# Fitting a minibinder to a charged helical surface

A surface crowded with acidic and basic side chains poses a chemical problem: each charge that a binder covers gives up water and needs compensation, while a partner suited to one charge may repel the next. The largely helical site studied here, on a hemerythrin HHE cation binding domain protein, was such a surface. All structures and binding effects were predicted by computation, and none was measured experimentally.

Target sequence: MPKILQHTGGDVVEVILADHRWFEEALRELRDVRSDRAAVLADLATVLVAHAEAEESKVYPSLSKKHAIAEEEVEHSEHEHDEGNEALLALMEVADTSSEEFSEKTHELSEALSHHLDEEERDVLNPARTDISQEVRDRLGEEFSAERERLIESGCGSIENVRKLVAAAKEKDKKSS

Starting 68-residue minibinder: NKEDEENMEKYLEQAEYYYNKYLEYLNDEDISEETKEEYLKHYQRKMEMYYALYLKFRRKYLEAEAAQ

The two are predicted to dock like this:
Amino acid sequence: MPKILQHTGGDVVEVILADHRWFEEALRELRDVRSDRAAVLADLATVLVAHAEAEESKVYPSLSKKHAIAEEEVEHSEHEHDEGNEALLALMEVADTSSEEFSEKTHELSEALSHHLDEEERDVLNPARTDISQEVRDRLGEEFSAERERLIESGCGSIENVRKLVAAAKEKDKKSS
Amino acid sequence: NKEDEENMEKYLEQAEYYYNKYLEYLNDEDISEETKEEYLKHYQRKMEMYYALYLKFRRKYLEAEAAQ
């Protein structure tokens, strides 16, 4: 089980930040050829999908409703989740974890995720910390943690599910173009 | 006030976390120079962002104290 199960409840900003720190370490492990890269990727896929889905269902709507972030910021963040899932899938489809292709796709995933994490901390989490009451942030932390755990237990990081997420995002892009 | 002091402390904690990560990777002899450079840039940028937020709330805190 991912170590992330140890982060339950409390301020949603702090829970999400802890997830971000976990992603940074997982990406470092994924780049290390001495690690069990397949096992690291499986854990990363599960936690990344659960984290993103829980943010979209439990956190972003409340932050937008309470005017801490604009609807355009929610849409941008969801689009970046879609791009992250696309990069994740591209990596998951590489069978040989020792190949140059695996390392290239790892780099692409790392760039996409790092970009998103930096923007979210700056443009979503910092406004949430300053503009949303502690009571609301604690409630959101409980809701986010529960949904993330539910999704992790459902096996949400399977390649079949990631393929569905990417396909759904591509349908959304075709309608908006 | 109390919210500004709490924000100041939280932002300083994040800046210190990234500074310590920066030092950890600076001293890591087992990763490639390319990977080390990427991590050092990343951690430095995040440390600087949180330190700027710390200074912002430190200034607000000190201004509120001077107004008392």

The binder met the target with two helices and their connecting loop. Each round made substitutions in the best design so far and was compared with it.

## The central arginines and acids

Round 1 put isoleucine in place of both Tyr17 and Met49, and the variant ranked lower. Tyr17, in the first helix, had rested against the target's Arg21, and Met49, in the second, against its Arg122. Short, branched isoleucine may reach arginine stems less easily, but no reliable pose emerged and neither substitution could be blamed individually.

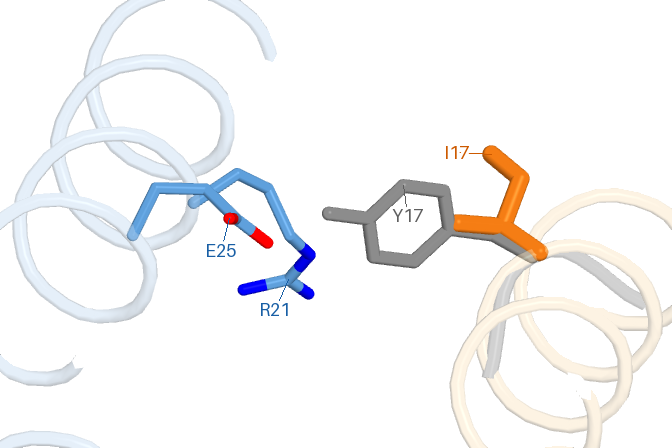
Isoleucine in place of Tyr17, overlaid on the earlier pose near target Arg21 and Glu25, with the old side chain gray, the new one orange and target residues blue. Each close-up shows one of several predicted models, with close polar atoms joined by dashes; the text counts only contacts that most of the models share.

Round 2 combined lysine in place of Gln14 with phenylalanine in place of Tyr50. Predicted binding was reduced. Gln14 had hydrogen-bonded to the target's Arg21, and Tyr50 to its Glu121. Lysine would bring positive charge toward that arginine, and phenylalanine offers the glutamate no polar group. Either could have mattered, although the variant's placement was uncertain.

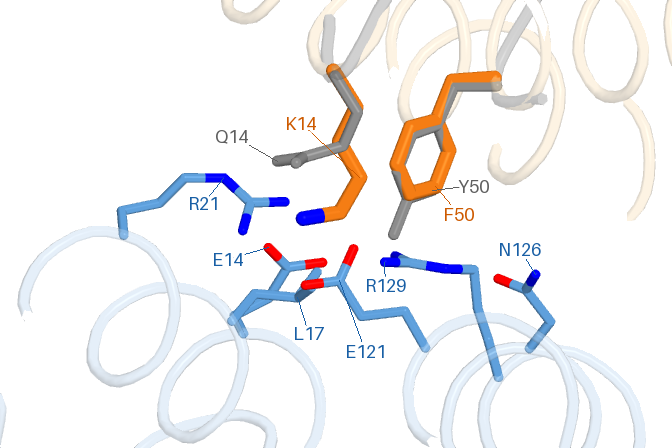
Lysine in place of Gln14 and phenylalanine in place of Tyr50, overlaid on the earlier pose near target Arg21 and Glu121.

With arginine in place of Lys46 and lysine in place of Leu53, round 3 ranked lower. Lys46, on the second helix, had formed salt bridges with the target's Glu24, Asp118 and Glu121, close to its Arg21, while Leu53 had only grazed its Asn126. Preserving the charge at position 46 was not enough in this pair, and no dependable arrangement was found to show why.

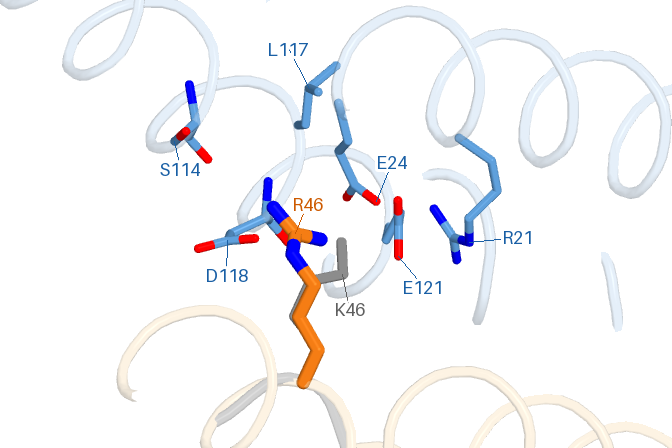
Arginine in place of Lys46, overlaid on the earlier pose among target Arg21, Glu24, Asp118 and Glu121.

Round 4 tested phenylalanine in place of Lys46 alone, and the variant was predicted to bind more weakly. It could not be positioned with confidence. A nonpolar ring cannot compensate the clustered carboxylates that lysine had paired with, which probably made it a poor occupant.

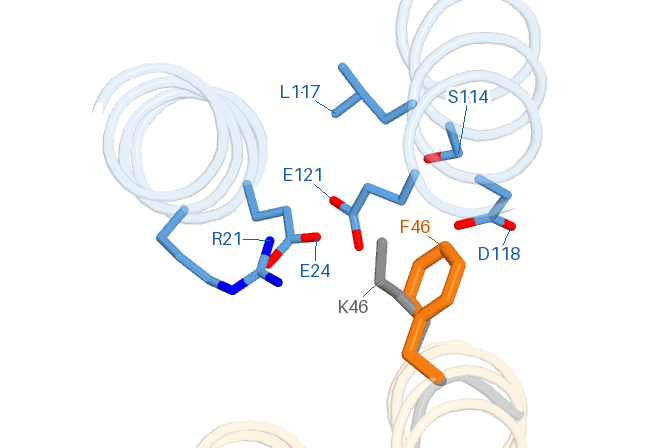
Phenylalanine in place of Lys46, overlaid on the earlier pose near target Glu24, Asp118 and Glu121.

In round 5, tyrosine in place of His42 greatly improved predicted binding and gave the new best design so far. The histidine, a turn before Lys46, had scarcely reached the target's Glu24 and Asp118. Tyrosine hydrogen-bonded to that Glu24 and lay against it and the target's Ser114, so its longer reach and hydroxyl plausibly filled an underused space. The gain came although binder Tyr25 lost its hydrogen bond to target Arg28 and Lys46 traded its salt bridge with target Asp118 for packing.

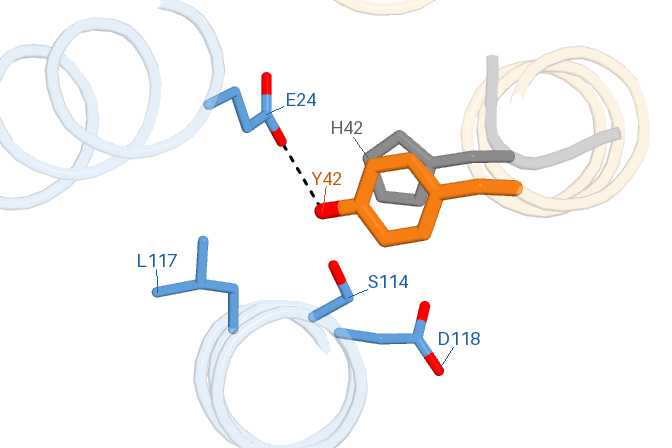
Tyrosine in place of His42, with target Glu24, Ser114, Leu117 and Asp118.

## The second helix and its flanks

Leucine in place of Glu38, in round 6, ranked far lower. Near the start of the second helix, the glutamate had paired with the target's Arg31 while lying close to the like charge of its Glu111. Leucine may have surrendered a polar contact without supplying a useful replacement, but the complex was too uncertain to confirm this.

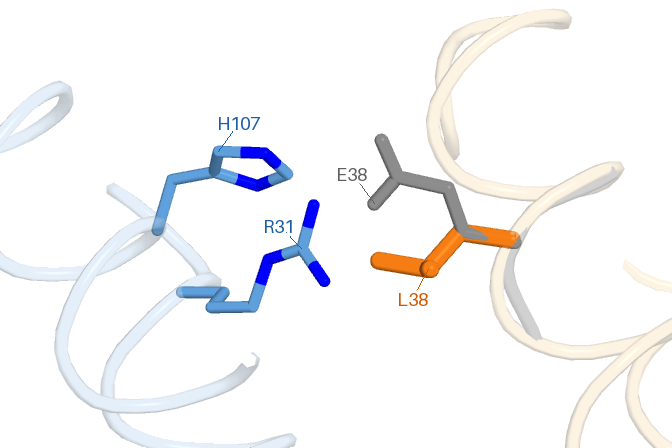
Leucine in place of Glu38, overlaid on the earlier pose near target Arg31 and His107.

Round 7 put histidine back in place of Tyr42 and asparagine in place of Lys46. Predicted binding was sharply reduced, and no trustworthy pose remained. The reversal undid the large gain of round 5, while short, neutral asparagine could not reproduce the lysine's salt bridge with target Glu121. Its own share of the loss was unresolved.

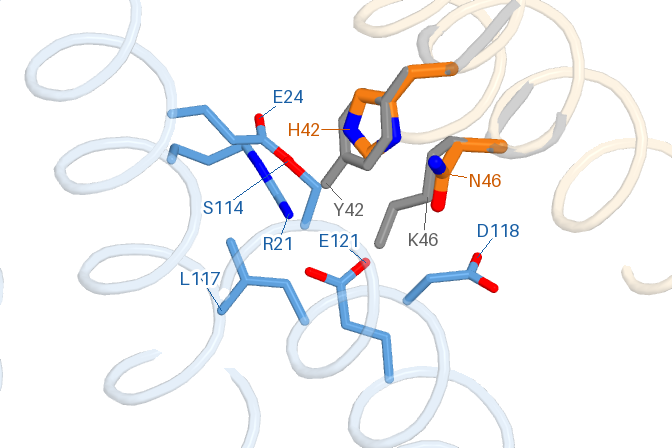
Histidine in place of Tyr42 and asparagine in place of Lys46, overlaid on the earlier pose near target Glu24, Ser114 and Glu121.

The round 8 variant, with arginine in place of Glu38 and serine in place of Phe57, ranked much lower. Arginine reversed the charge facing the target's Arg31, and serine removed a ring that had covered its Thr130. Both were plausible liabilities, inseparable in a variant with no settled placement.

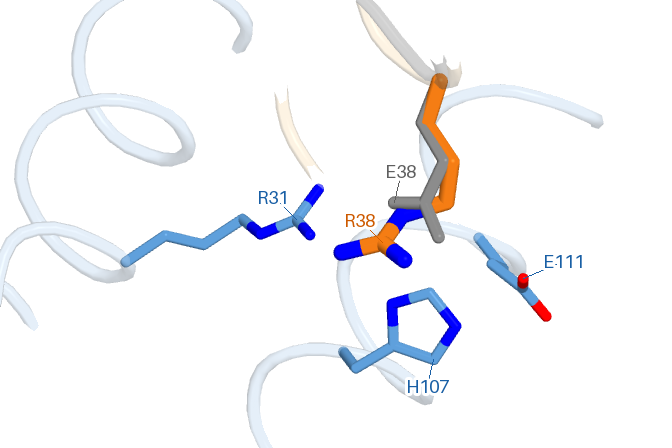
Arginine in place of Glu38, overlaid on the earlier pose near target Arg31, His107 and Glu111.

Round 9 introduced alanine in place of Lys10, leaving predicted binding essentially unchanged. This first-helix lysine had leaned on the target's Arg129, whereas alanine only brushed that residue and the target's Glu14. Binder Tyr25 regained its hydrogen bond to target Arg28, and Lys46 stopped packing against target Asp118. The long side chain appeared dispensable here, but alanine was not carried forward.

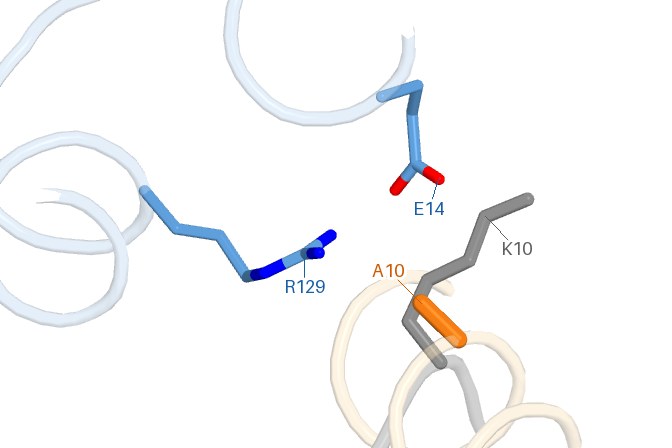
Alanine in place of Lys10, with target Glu14 and Arg129.

Asparagine in place of Tyr25 accompanied leucine in place of Glu38 in round 10, and the variant was predicted to bind far more weakly. Its binding geometry was unreliable. Tyr25, late in the first helix, had lain against the target's Arg28, but leucine alone had already caused a large drop, so the cost of losing that ring was unknown.

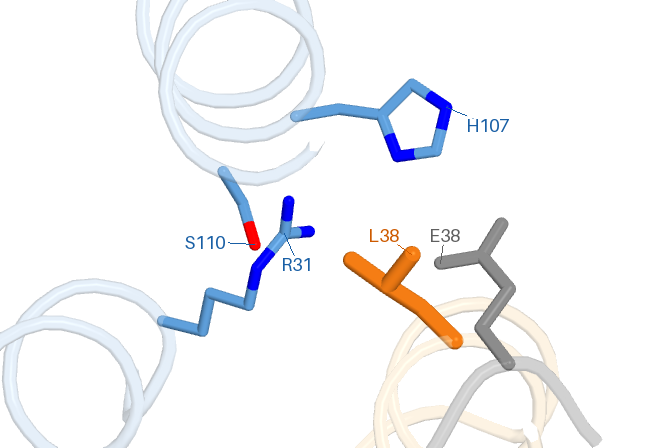
Leucine in place of Glu38, with target Arg31, His107 and Ser110.

Round 11, with threonine in place of Tyr42 and asparagine in place of Arg45, ranked far lower. Threonine was probably too short to reach the target's Glu24 as tyrosine had, and asparagine lacked the charge for the arginine's salt bridge with its Asp118. No convincing complex was obtained to distinguish the effects.

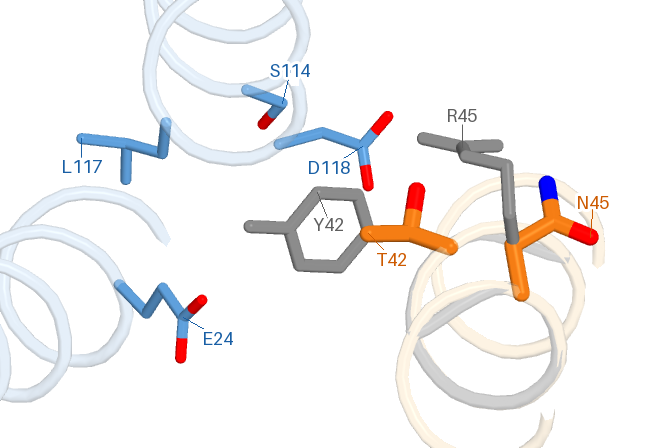
Threonine in place of Tyr42 and asparagine in place of Arg45, overlaid on the earlier pose near target Glu24 and Asp118.

In round 12, aspartate in place of Tyr39 and lysine in place of Glu48 ranked about level and were not retained. Tyr39 had packed against the target's Arg31. Aspartate formed a salt bridge with it instead, while binder Glu38 lost its own, suggesting that the arginine had merely switched partners. Position 48 made no lasting target contact with either side chain, and binder Tyr11 gained a hydrogen bond to target Asn126.

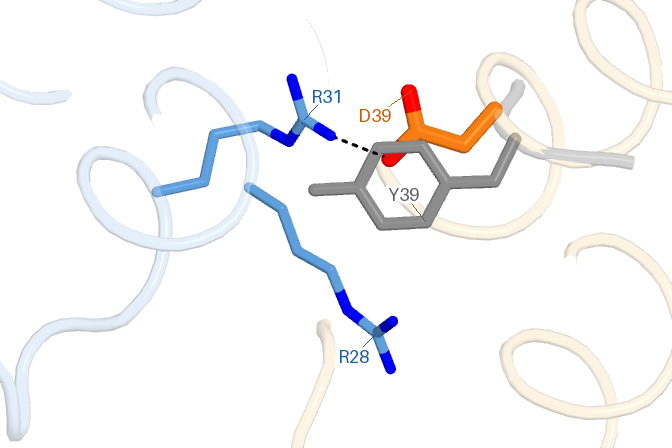
Aspartate in place of Tyr39, with target Arg28 and Arg31.

## The Leu17 patch and the ends of the interface

Round 13 introduced alanine in place of Lys41 and tryptophan in place of Tyr50. The variant ranked higher and became the best design so far. Position 41 had no persistent target contact before or after. At position 50, a hydrogen bond to the target's Glu121 gave way to packing against it and the target's Leu17. Covering this nonpolar patch with a larger ring was the likelier benefit, though it was not tested alone. Binder Lys46 recovered its salt bridge with target Asp118, while binder Glu24 lost one with target Arg28 and Tyr42 stopped packing on target Ser114.

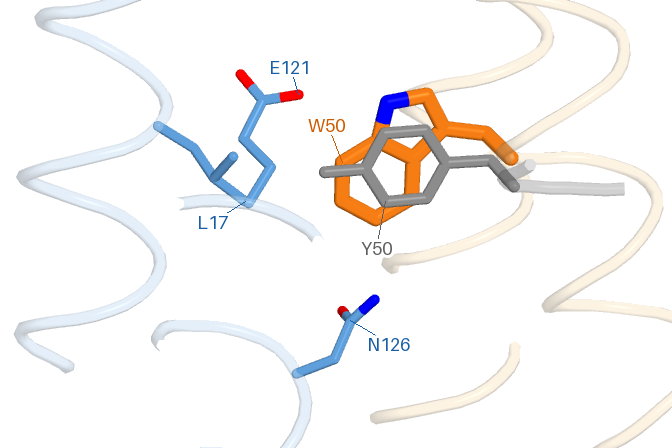
Tryptophan in place of Tyr50, with target Leu17, Glu121 and Asn126.

With methionine in place of Tyr18 and tryptophan in place of Glu38, round 14 improved predicted binding, and both were kept. Methionine preserved first-helix packing against the target's Arg21 but gave up the tyrosine's hydrogen bonds to it and to the target's Glu24. Tryptophan exchanged the salt bridge with target Arg31 for packing on target Ser110 and Ser114 and a hydrogen bond to target Glu111. Binder Tyr42 also regained its contact with that Ser114, and Tyr39 bonded to the backbone of target Arg28. An acid was therefore not essential at position 38. A broad ring with a hydrogen-bond donor may have supplied what leucine could not, although methionine could have shared the credit.

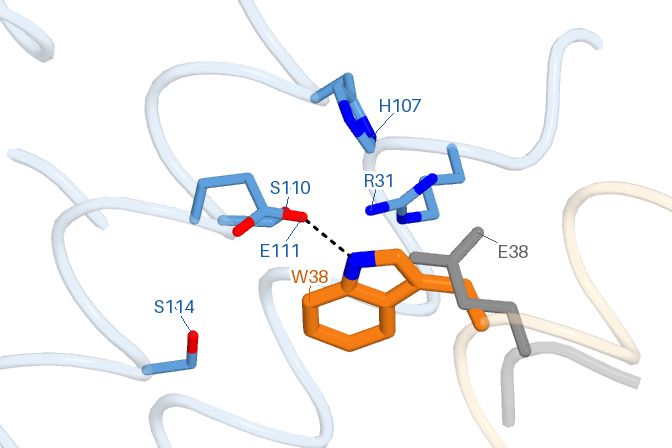
Tryptophan in place of Glu38, with target Arg31, Ser110, Glu111 and Ser114.

Round 15 paired tryptophan in place of Asn7 with isoleucine in place of Tyr17, and the variant was predicted to bind more tightly. Early in the first helix, Asn7 had packed only against the target's Arg129; tryptophan extended across its Val13 and Glu14 too. Binder Glu3 and Asp4 gained salt bridges with that arginine, and Glu3 also with target Arg137, while Lys10 and Tyr11 lost contacts. Isoleucine made only glancing contact with target Arg21, so tryptophan seemed the likelier contributor. Both were retained, showing that the isoleucine at position 17, first tried in round 1, could be accommodated in this setting.

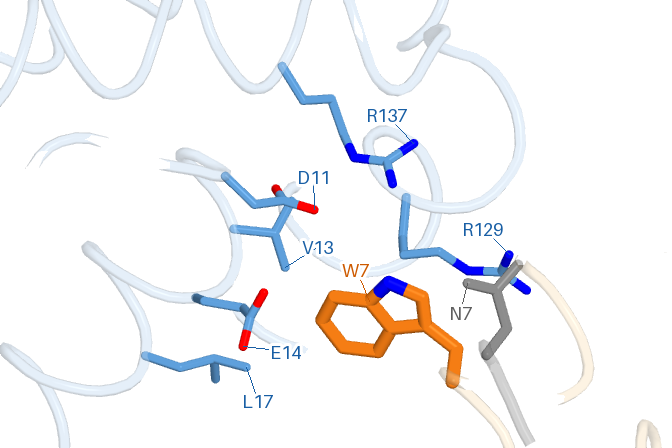
Tryptophan in place of Asn7, with target Val13, Glu14, Arg129 and Arg137.

## The assembled interface

The round 15 design was the best overall, ranking far above the start with a confidently modelled interface. It carried the substitutions from rounds 5, 13, 14 and 15.

Final sequence: NKEDEEWMEKYLEQAEIMYNKYLEYLNDEDISEETKEWYLAYYQRKMEMWYALYLKFRRKYLEAEAAQ

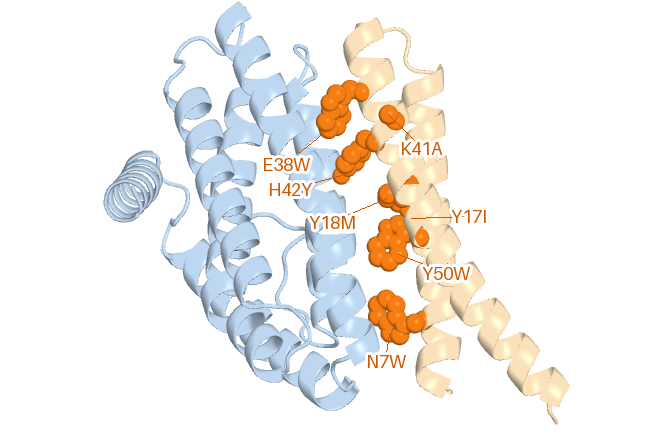
The final complex, with the target pale blue, the binder pale orange and side chains that differ from the start as orange spheres.

The predictions favored large aromatic side chains with polar groups, set among complementary charges. The clearest preference was tyrosine at binder position 42, reaching the target's Glu24 and Ser114. Tryptophan was favored, always alongside another substitution, at position 50 over target Leu17 and Glu121, at 38 over Glu111 and Ser114, and at 7 over Val13, Glu14 and Arg129.

Around these rings, the modelled interface used lysine at binder position 46 and arginine at 45 against the target's central acids, glutamine at 14 to hydrogen-bond with its Arg21, and acids at 3, 4, 28 and 30 against its outlying arginines. The predictions argued against phenylalanine at 46, leucine at 38 and smaller side chains at 42, and, less conclusively, against positive charge at 14 or 38, facing the target's arginines.